# Substitutions in a nanobody against a Cetobacterium DUF1934 protein

The target is a DUF1934 domain-containing protein from Cetobacterium: MAKIIINSTDSFGENISQKMIAKKVIENDVTIFTYDNKYGKGEIRISPYSTEILKFGEIQSKLLIKPEVKTNFIYKTSYFNKNFTVLCKKYVYSENKLTIAYVIYDNNIEINQLEIEIIEVQ

The starting nanobody, numbered sequentially along the chain, is: EVQLVESGGGLVQPGGSLTLSCAASGFILRRYDVAWYRQAPGKKRELVAGIFLGVIIAYMDSVKGRFTISRDNAKNSVYLQMNSLRAEDTAVYYCAAARNTPFFLYYWGQGTLVTVSS

This is the structural model for those sequences.
């Protein structure tokens, strides 16, 4: 089990800090955190080259972040399935910390910008 | 401190109406996904209505045309107007909000009971 801190800021100035306990697995150079807590169930897959974030439950989502390429944010409920375009603006990977910044588009219209730090507590 | 507090539940006859309210504190609701869920005894919780990603309003099929979800950003609140109520609408109704981030956190209210019976 690992303790992680997730700090997020969006384009509306909202700041959220979340502390959680997650199962940690390392496969090759991919670190995988899985969690199931009062706020939800999810999975975070981190490498030097990409990050994939999965949410499960009433609202399901899949976010893929890669530097230098457009990727997808898939958002799914029991009533609709929507695919958004993601553009990564910052990807800073180190041994205990990942910082990513990205923009989410719906049909070429920007709907949000986010900056996220994922910190493994040593 | 983040809180969602539901109100407006009660006993109503079939064909009647209720307005459920959900007041948020500790965060600004405007850009959060907001939804009403319900759970009847012995049943799984189900999504009734929601406002998603700031732009998408969705309803379960059995409540379309009868229920309306709305949001008042000045009051930091979300509402569910329930008209033409039926016995199968009897449940505890929960307000939920989620940050529009990749790490969806569901904030849940305590629930408010709606009973529809003769």
């Amino acid at each position: 089990m690992a303790k992680i801190i997730i700090n997020s800021t969006d384009s509306f100035g909202e700041n959220i800090s979340q502390k959680m306990i997650a199962k940690k697995v390392i496969e090759n150079d991919v670190t995988i955190f899985t969690y199931d807590n009062k706020y939800g169930k999810g999975e975070i897959r981190i490498s030097p080259y990409s990050t994939e974030i999965l949410k499960f439950g009433e609202i399901q989502s899949k976010l893929l972040i890669k530097p230098e390429v457009k990727t997808n944010f898939i958002y799914k409920t029991s009533y609709f399935n929507k695919n958004f375009t993601v553009l990564c603006k910052k990807y800073v990977y180190s041994e205990n910390k990942l910082t990513i910044a990205y923009v989410i588009y719906d049909n070429n219209i920007e709907i949000n910008q986010l900056e996220i730090e994922i910190i493994e507590v040593q | 401190e983040v809180q969602l507090v539901e109100s407006g539940g009660g006993l109503v006859q079939p064909g009647g109406s209720l307005t459920l309210s959900c007041a948020a504190s500790g965060f600004i609701l405007r850009r959060y996904d907001v939804a009403w869920y319900r759970q009847a005894p012995g049943k799984k919780r189900e999504l009734v209505a929601g406002i998603f990603l700031g732009v998408i309003i969705a309803y379960m099929d059995s409540v379309k045309g009868r229920f309306t979800i709305s949001r008042d950003n000045a009051k930091n609140s979300v509402y569910l107007q329930m008209n033409s109520l039926r016995a199968e609408d009897t449940a505890v109704y929960y307000c939920a909000a989620a940050r529009n981030t990749p790490f969806f956190l569901y904030y849940w209210g305590q629930g408010t009971l709606v009973t529809v019976s003769s």

All structures and binding effects here are computed predictions, not measurements.

1. What do F103R and F104R do to the binder's CDR3, where both phenylalanines make backbone hydrogen bonds to target Lys55, and Phe103 rests on target Ile6, Ile53 and Ile116? Computed binding goes down, so the starting design remains the parent sequence. The variant cannot be placed reliably. A charge probably suits the isoleucine patch poorly, though either substitution could be responsible.

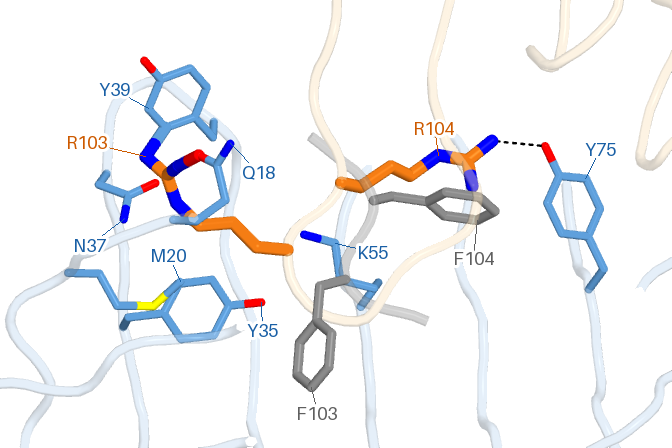
F103R and F104R are shown with old side chains in gray, new ones in orange, and target residues, including Tyr35 and Lys55, in blue. The close-ups each come from a single predicted structure, whose polar contacts are dashed; the text goes by what most predictions agree on, which may be fewer bonds.

2. What if F103L alters that isoleucine contact while L105K replaces a CDR3 leucine lying against target Gln18 and Tyr39? Computed binding holds about level, and the parent sequence stays. Leu103 meets target Ile6, Ile44 and Ile116, Lys105 lies on target Tyr39, and both make backbone hydrogen bonds to target Gln18. Leucine apparently preserves enough hydrophobic packing.

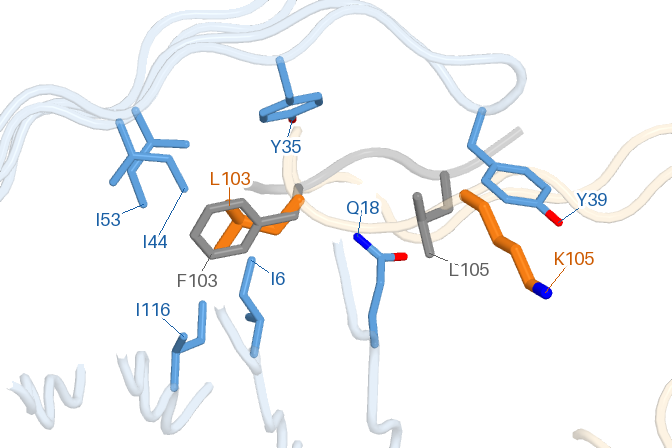
F103L and L105K appear with target Ile6, Gln18, Tyr39 and Ile116.

3. Binder Arg31 in CDR1 touches target Phe12, and binder Tyr106 in CDR3 touches target Ile59. How do R31W and Y106L fare? The variant is expected to be a weaker binder and is dropped. No dependable pose emerges to show why.

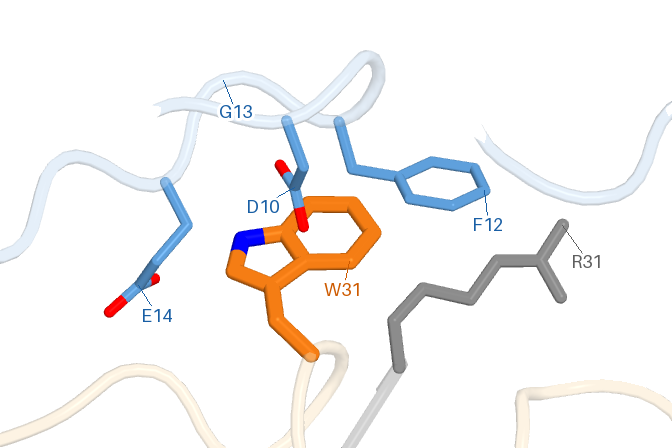
R31W is drawn with target Asp10, Phe12 and Glu14.

4. What follows from D33G and F52A, given that CDR1's Asp33 hydrogen-bonds to target Tyr75 and CDR2's Phe52 sits against target Ile59, Tyr75, Thr77 and Phe80? By the model, binding is less likely, and neither is kept. The placement is uncertain, but trimming both side chains presumably sacrifices polar and aromatic contact together.

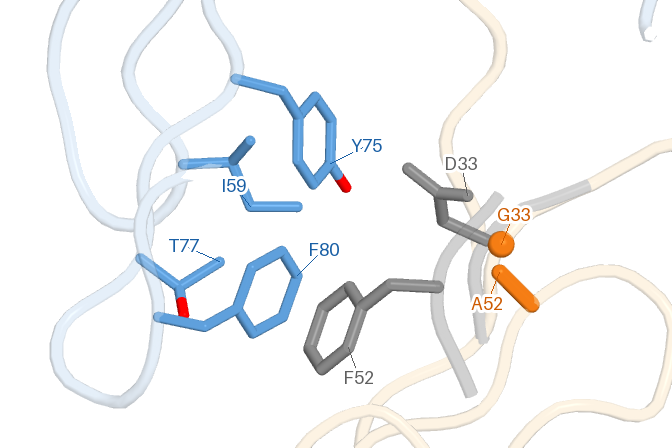
D33G and F52A are laid onto the parent's pose beside target Tyr75 and Phe80.

5. Do I28L and Y59N matter, when CDR1's Ile28 only grazes target Glu14 and CDR2's Tyr59 only brushes target Tyr79? Computed binding falls, leaving the parent sequence in place. The variant has no reliable pose, and such faint original contacts do not explain the loss.

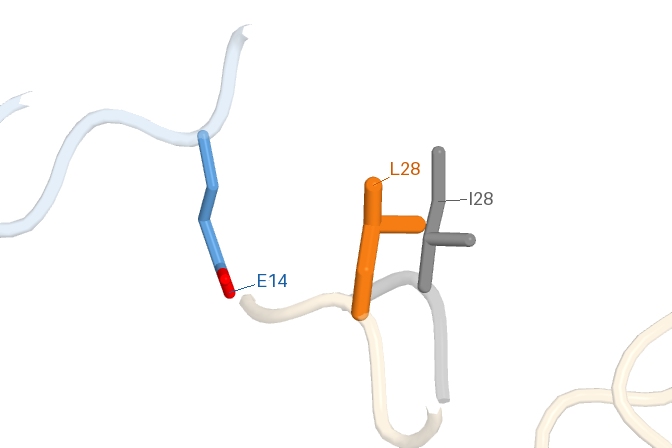
I28L is shown near target Glu14.

6. How does L105D alone affect the site where binder Leu105 meets target Gln18 and Tyr39? Computed binding goes up, and this variant becomes the parent sequence. Asp105 forms a backbone-to-backbone hydrogen bond with target Tyr39, touches target Gly57 and hydrogen-bonds to the backbone of target Glu58. A short polar side chain seems to fit these loops well.

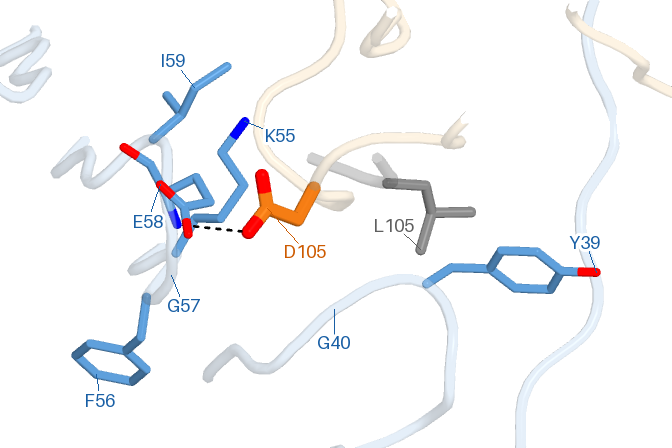
L105D appears with target Tyr39, Gly57 and Glu58, the old binder laid onto the new pose.

7. With binder Asp105 now against target Tyr39, Gly57 and Glu58, what does D105Y do? The model rates the variant less likely to bind, so aspartate stays. Tyr105 lies on target Ile16, Gln18 and Tyr39, and binder Tyr106 loses contact with target Glu58. The ring's packing probably fails to repay the lost hydrogen bonds.

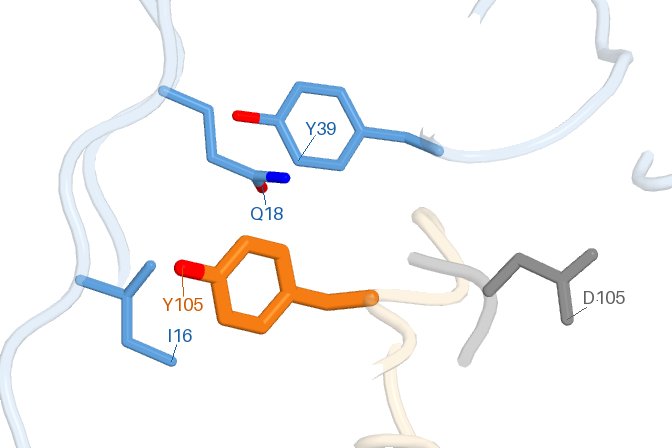
D105Y appears with target Ile16, Gln18 and Tyr39, the old binder laid onto the new pose.

8. What if D105Y, at that same loop contact, comes with D33W, which replaces the binder's hydrogen-bond partner for target Tyr75? Computed binding drops sharply, and the pair is discarded. No trustworthy pose results. Since the loss exceeds that from D105Y alone, tryptophan likely adds its own penalty, through bulk or the missing hydrogen bond.

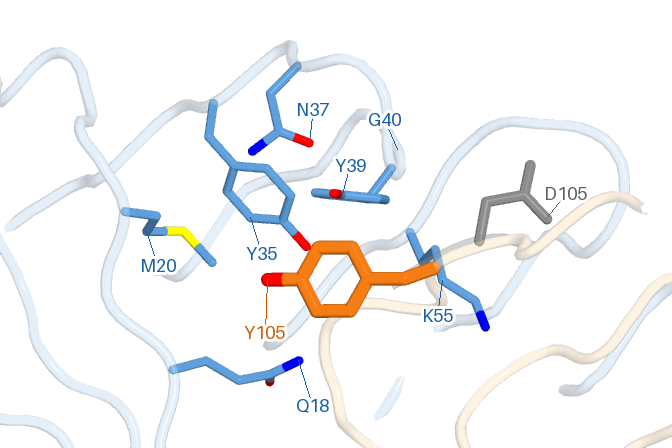
D105Y is laid onto the parent's pose near target Gln18, Tyr39 and Lys55.

9. In CDR1, Leu29 has no lasting target contact, while Arg31 now forms salt bridges with target Asp10 and Glu14, touches target Phe12 and hydrogen-bonds to its backbone. What comes of L29S with R31S? The variant is expected to be a stronger binder, and both carry forward. Ser29 hydrogen-bonds to target Glu14, Ser31 to target Asp10, and binder Arg30 settles against target Phe12. Small hydroxyl side chains may let the loop fit this acidic stretch more closely, though neither is tested alone.

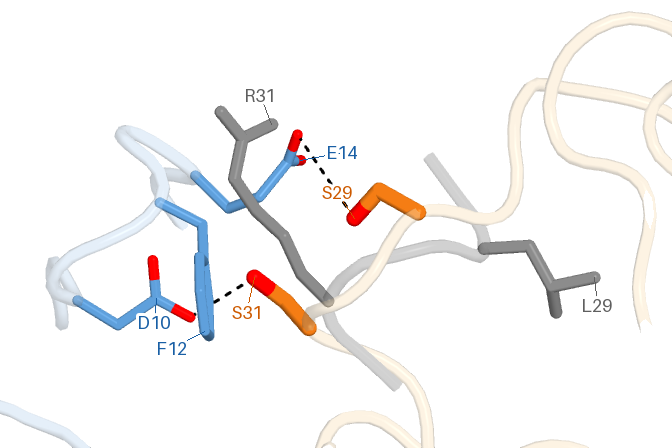
L29S and R31S are drawn with target Asp10, Phe12 and Glu14.

10. How do T101S and D105Q fare in CDR3, where the backbones of Thr101 and Asp105 hydrogen-bond to target Lys55 and Tyr39, respectively? The variant is far less likely to bind, by the model, and is set aside. Ser101 only skims target Leu114, and Gln105 touches target Tyr39 without bonding to it. Binder Phe103 also loses a backbone hydrogen bond to target Tyr35, suggesting that the pair unsettles the loop's backbone anchoring.

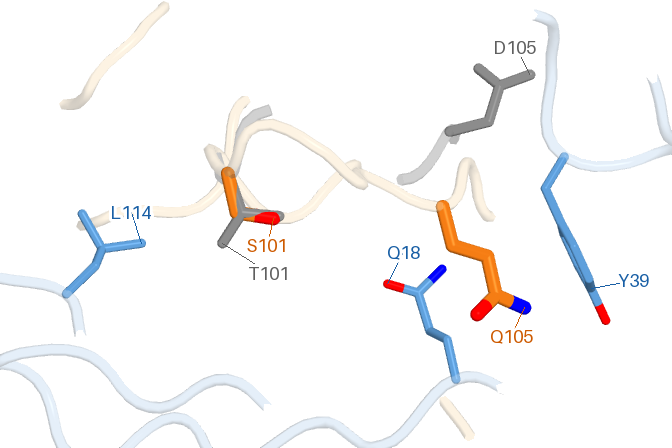
T101S and D105Q appear with target Gln18, Tyr39 and Leu114, the old binder laid onto the new pose.

11. What about Y32S, at a CDR1 tyrosine without steady target contact, plus T101N, at the threonine bonded to target Lys55? Computed binding rises, and both join the parent sequence. Ser32 hydrogen-bonds to target Glu14, and Asn101 rests on target Ile16. Binder Asn100 and Tyr37 gain hydrogen bonds to target Asp10 and Glu58, respectively. This wider polar network plausibly explains the pair's gain.

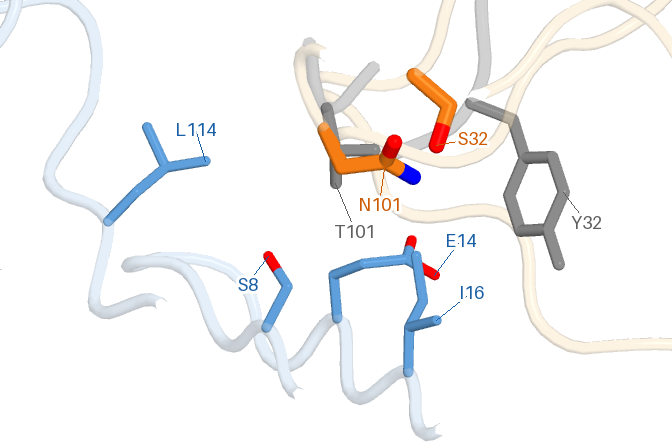
Y32S and T101N are shown with target Glu14 and Ile16.

12. Binder Asn101 touches target Ile16, while binder Phe103 nestles among target Ile6, Ile44, Ile53, Ile116 and Ile118, its backbone bonded to target Tyr35. What do N101H and F103Y do? A weaker binder is expected, so neither is retained. His101 moves to target Phe73, Ile104 and Leu114, while Tyr103 leaves the isoleucines and merely brushes target Lys55 and Tyr75. The cost of burying a hydroxyl may displace the loop, though histidine could contribute.

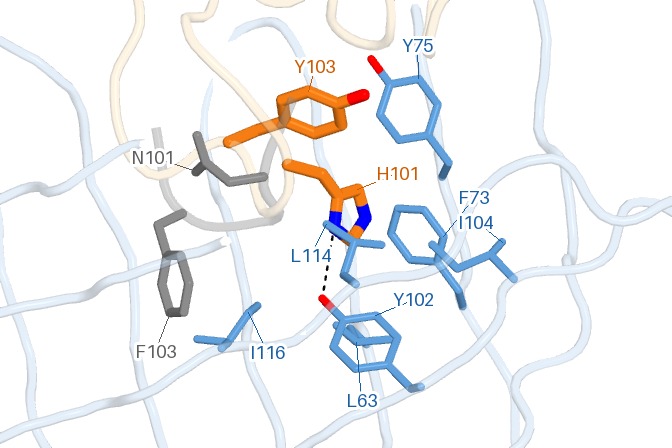
N101H and F103Y appear with target Phe73, Tyr75, Ile104 and Leu114.

13. What happens when F103G removes the binder's ring from that isoleucine pocket and Y106R replaces its tyrosine against target Glu58 and Ile59? Computed binding declines, and the parent sequence stands. Gly103 keeps the backbone bond to target Tyr35, while Arg106 makes only glancing contacts. An underfilled pocket and lost tyrosine packing are both plausible causes.

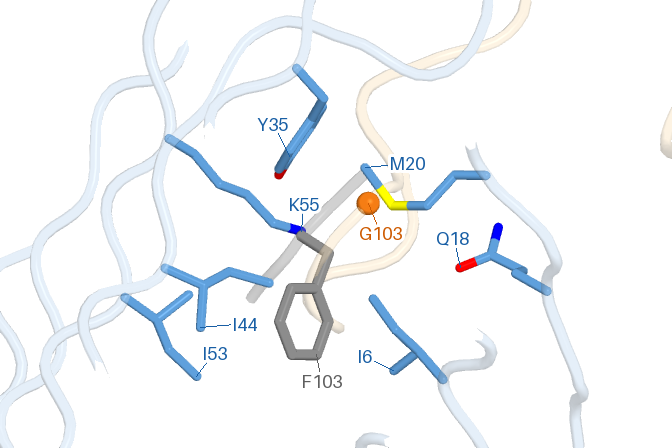
F103G is drawn with target Ile6, Tyr35, Ile44 and Ile53.

14. Binder Phe52 covers target Ile59, Tyr75, Thr77 and Phe80, and binder Phe104 covers target Ile6, Gln18, Met20 and Tyr39. How does F52V with F104G compare? The model makes binding less likely, and both phenylalanines stay. Val52 reaches only target Tyr75 and Phe80, and Gly104 retains just the backbone bond to target Lys55. Less buried hydrophobic surface is the likely reason.

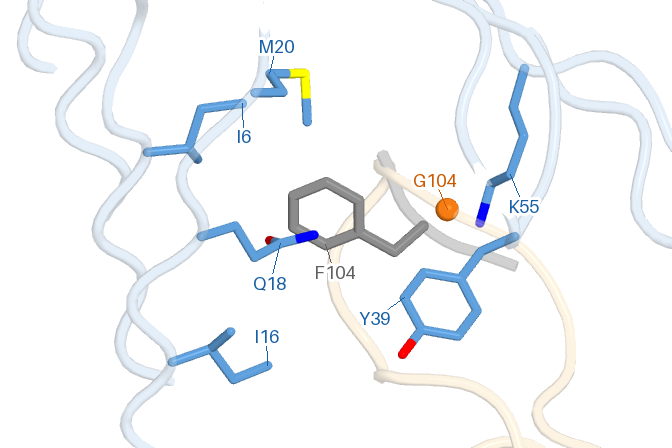
F104G is shown with target Ile6, Gln18, Met20 and Tyr39.

15. What if F52Y adds a hydroxyl to that CDR2 ring, while N101T restores threonine beside target Ile16? Computed binding is essentially unchanged, and the parent sequence is kept. Tyr52 holds target Tyr75, Thr77 and Phe80 but not Ile59. Thr101 touches target Ile16 and regains the backbone bond to target Lys55. Either aromatic ring seems adequate at binder position 52.

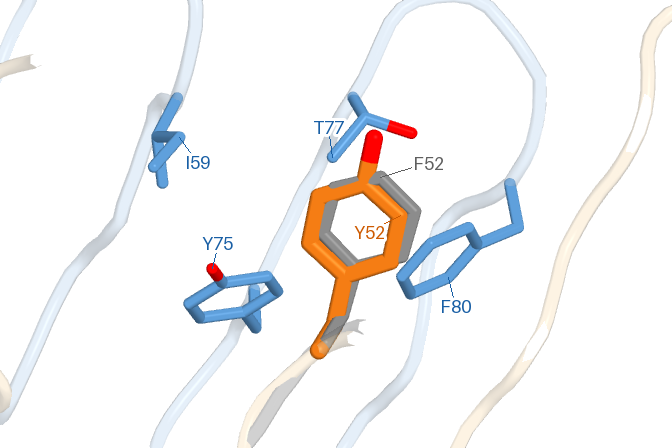
F52Y appears with target Ile59, Tyr75, Thr77 and Phe80.

16. What is the effect of V55G, at a CDR2 valine that touches target Ile111? The variant is about as likely to bind, by the model, and is not adopted. Gly55 has no steady contact, and binder Arg45 loses its salt bridge to target Glu58. Binder Leu53 now reaches target Ile111, which may compensate.

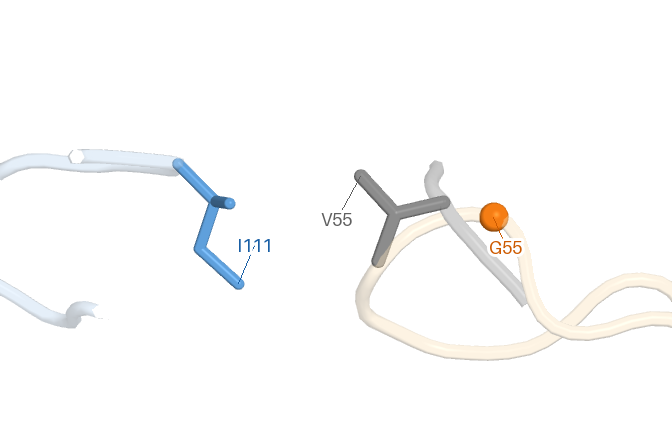
V55G is drawn beside target Ile111.

17. How does I56F, at a CDR2 residue against target Phe80 and Lys82, combine with F103Y in the isoleucine pocket? Computed binding goes down, and the variant is dropped. Phe56 extends its contacts to target Phe84 and Asp106, but Tyr103 lies outside the pocket, on target Lys55. Both variants carrying Tyr103 vacate the pocket, which points to the hydroxyl without isolating it.

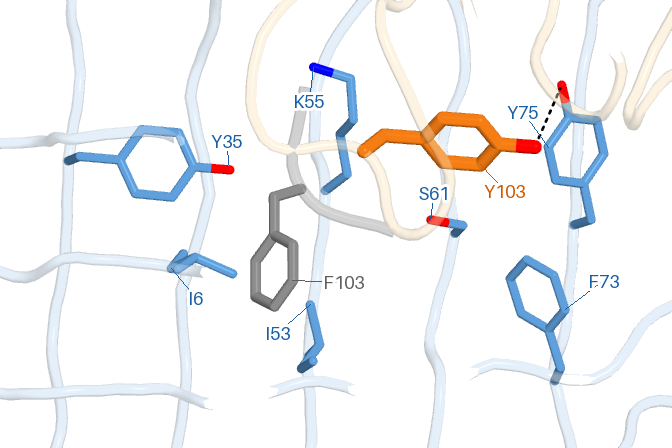
F103Y is shown with target Ile6, Ile53 and Lys55.

18. CDR3's Arg99 lies against target Glu14 and Ile16, forming a salt bridge with the glutamate. What does R99S change? Predicted binding stays much the same, and arginine is retained. Ser99 still touches target Glu14. The salt bridge appears dispensable, perhaps because CDR1 also engages that glutamate.

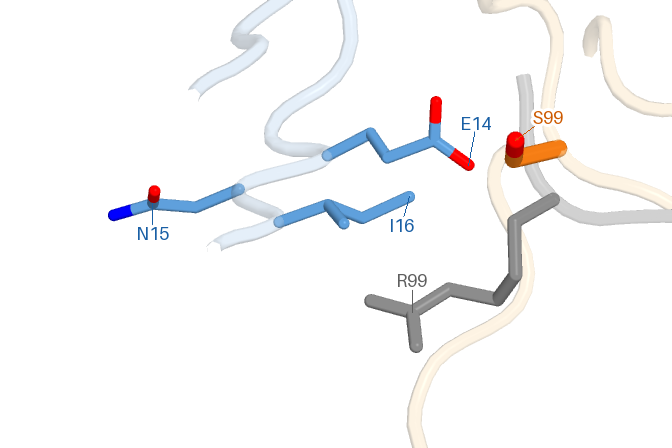
R99S appears with target Glu14, Asn15 and Ile16.

The best variant overall carries L29S, R31S, Y32S, T101N and L105D. Its interface is modelled with confidence, and it is expected to be a far stronger binder than the start.

Its sequence is: EVQLVESGGGLVQPGGSLTLSCAASGFISRSSDVAWYRQAPGKKRELVAGIFLGVIIAYMDSVKGRFTISRDNAKNSVYLQMNSLRAEDTAVYYCAAARNNPFFDYYWGQGTLVTVSS

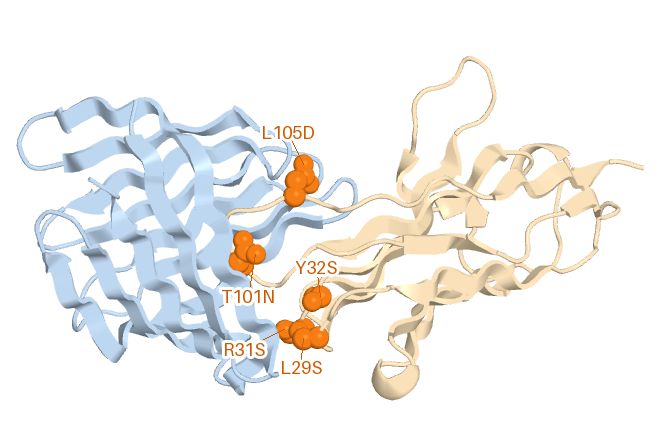
The final complex shows the target in pale blue, the binder in pale orange and side chains that differ from the start as orange spheres.

Against this target, the predictions favor a hydrophobic CDR3 tip held by backbone hydrogen bonds. Binder position 103 needs a nonpolar side chain for the target's isoleucine pocket: phenylalanine fits, and leucine is tolerated in the one pairing tried. Beside it, Phe104 covers target Met20 and Tyr39, and Tyr106 meets target Glu58 and Ile59. Aspartate is preferred at binder position 105, the only gain traced to a single substitution.

In CDR1, the predictions favor small polar residues, with serines at 29, 31 and 32 facing target Asp10 and Glu14, and Asp33 bonding to target Tyr75. In CDR2, they favor an aromatic ring at 52 against target Tyr75 and Phe80, while binder Val55 and Arg99 can each be shortened with little effect.

The predictions argue against tyrosine at binder position 105 and tryptophan at 33. With less certainty, because the substitutions come in pairs, they also discourage arginine, tyrosine or glycine at 103, glutamine at 105 alongside serine at 101, and removing the rings at 52, 104 or 106.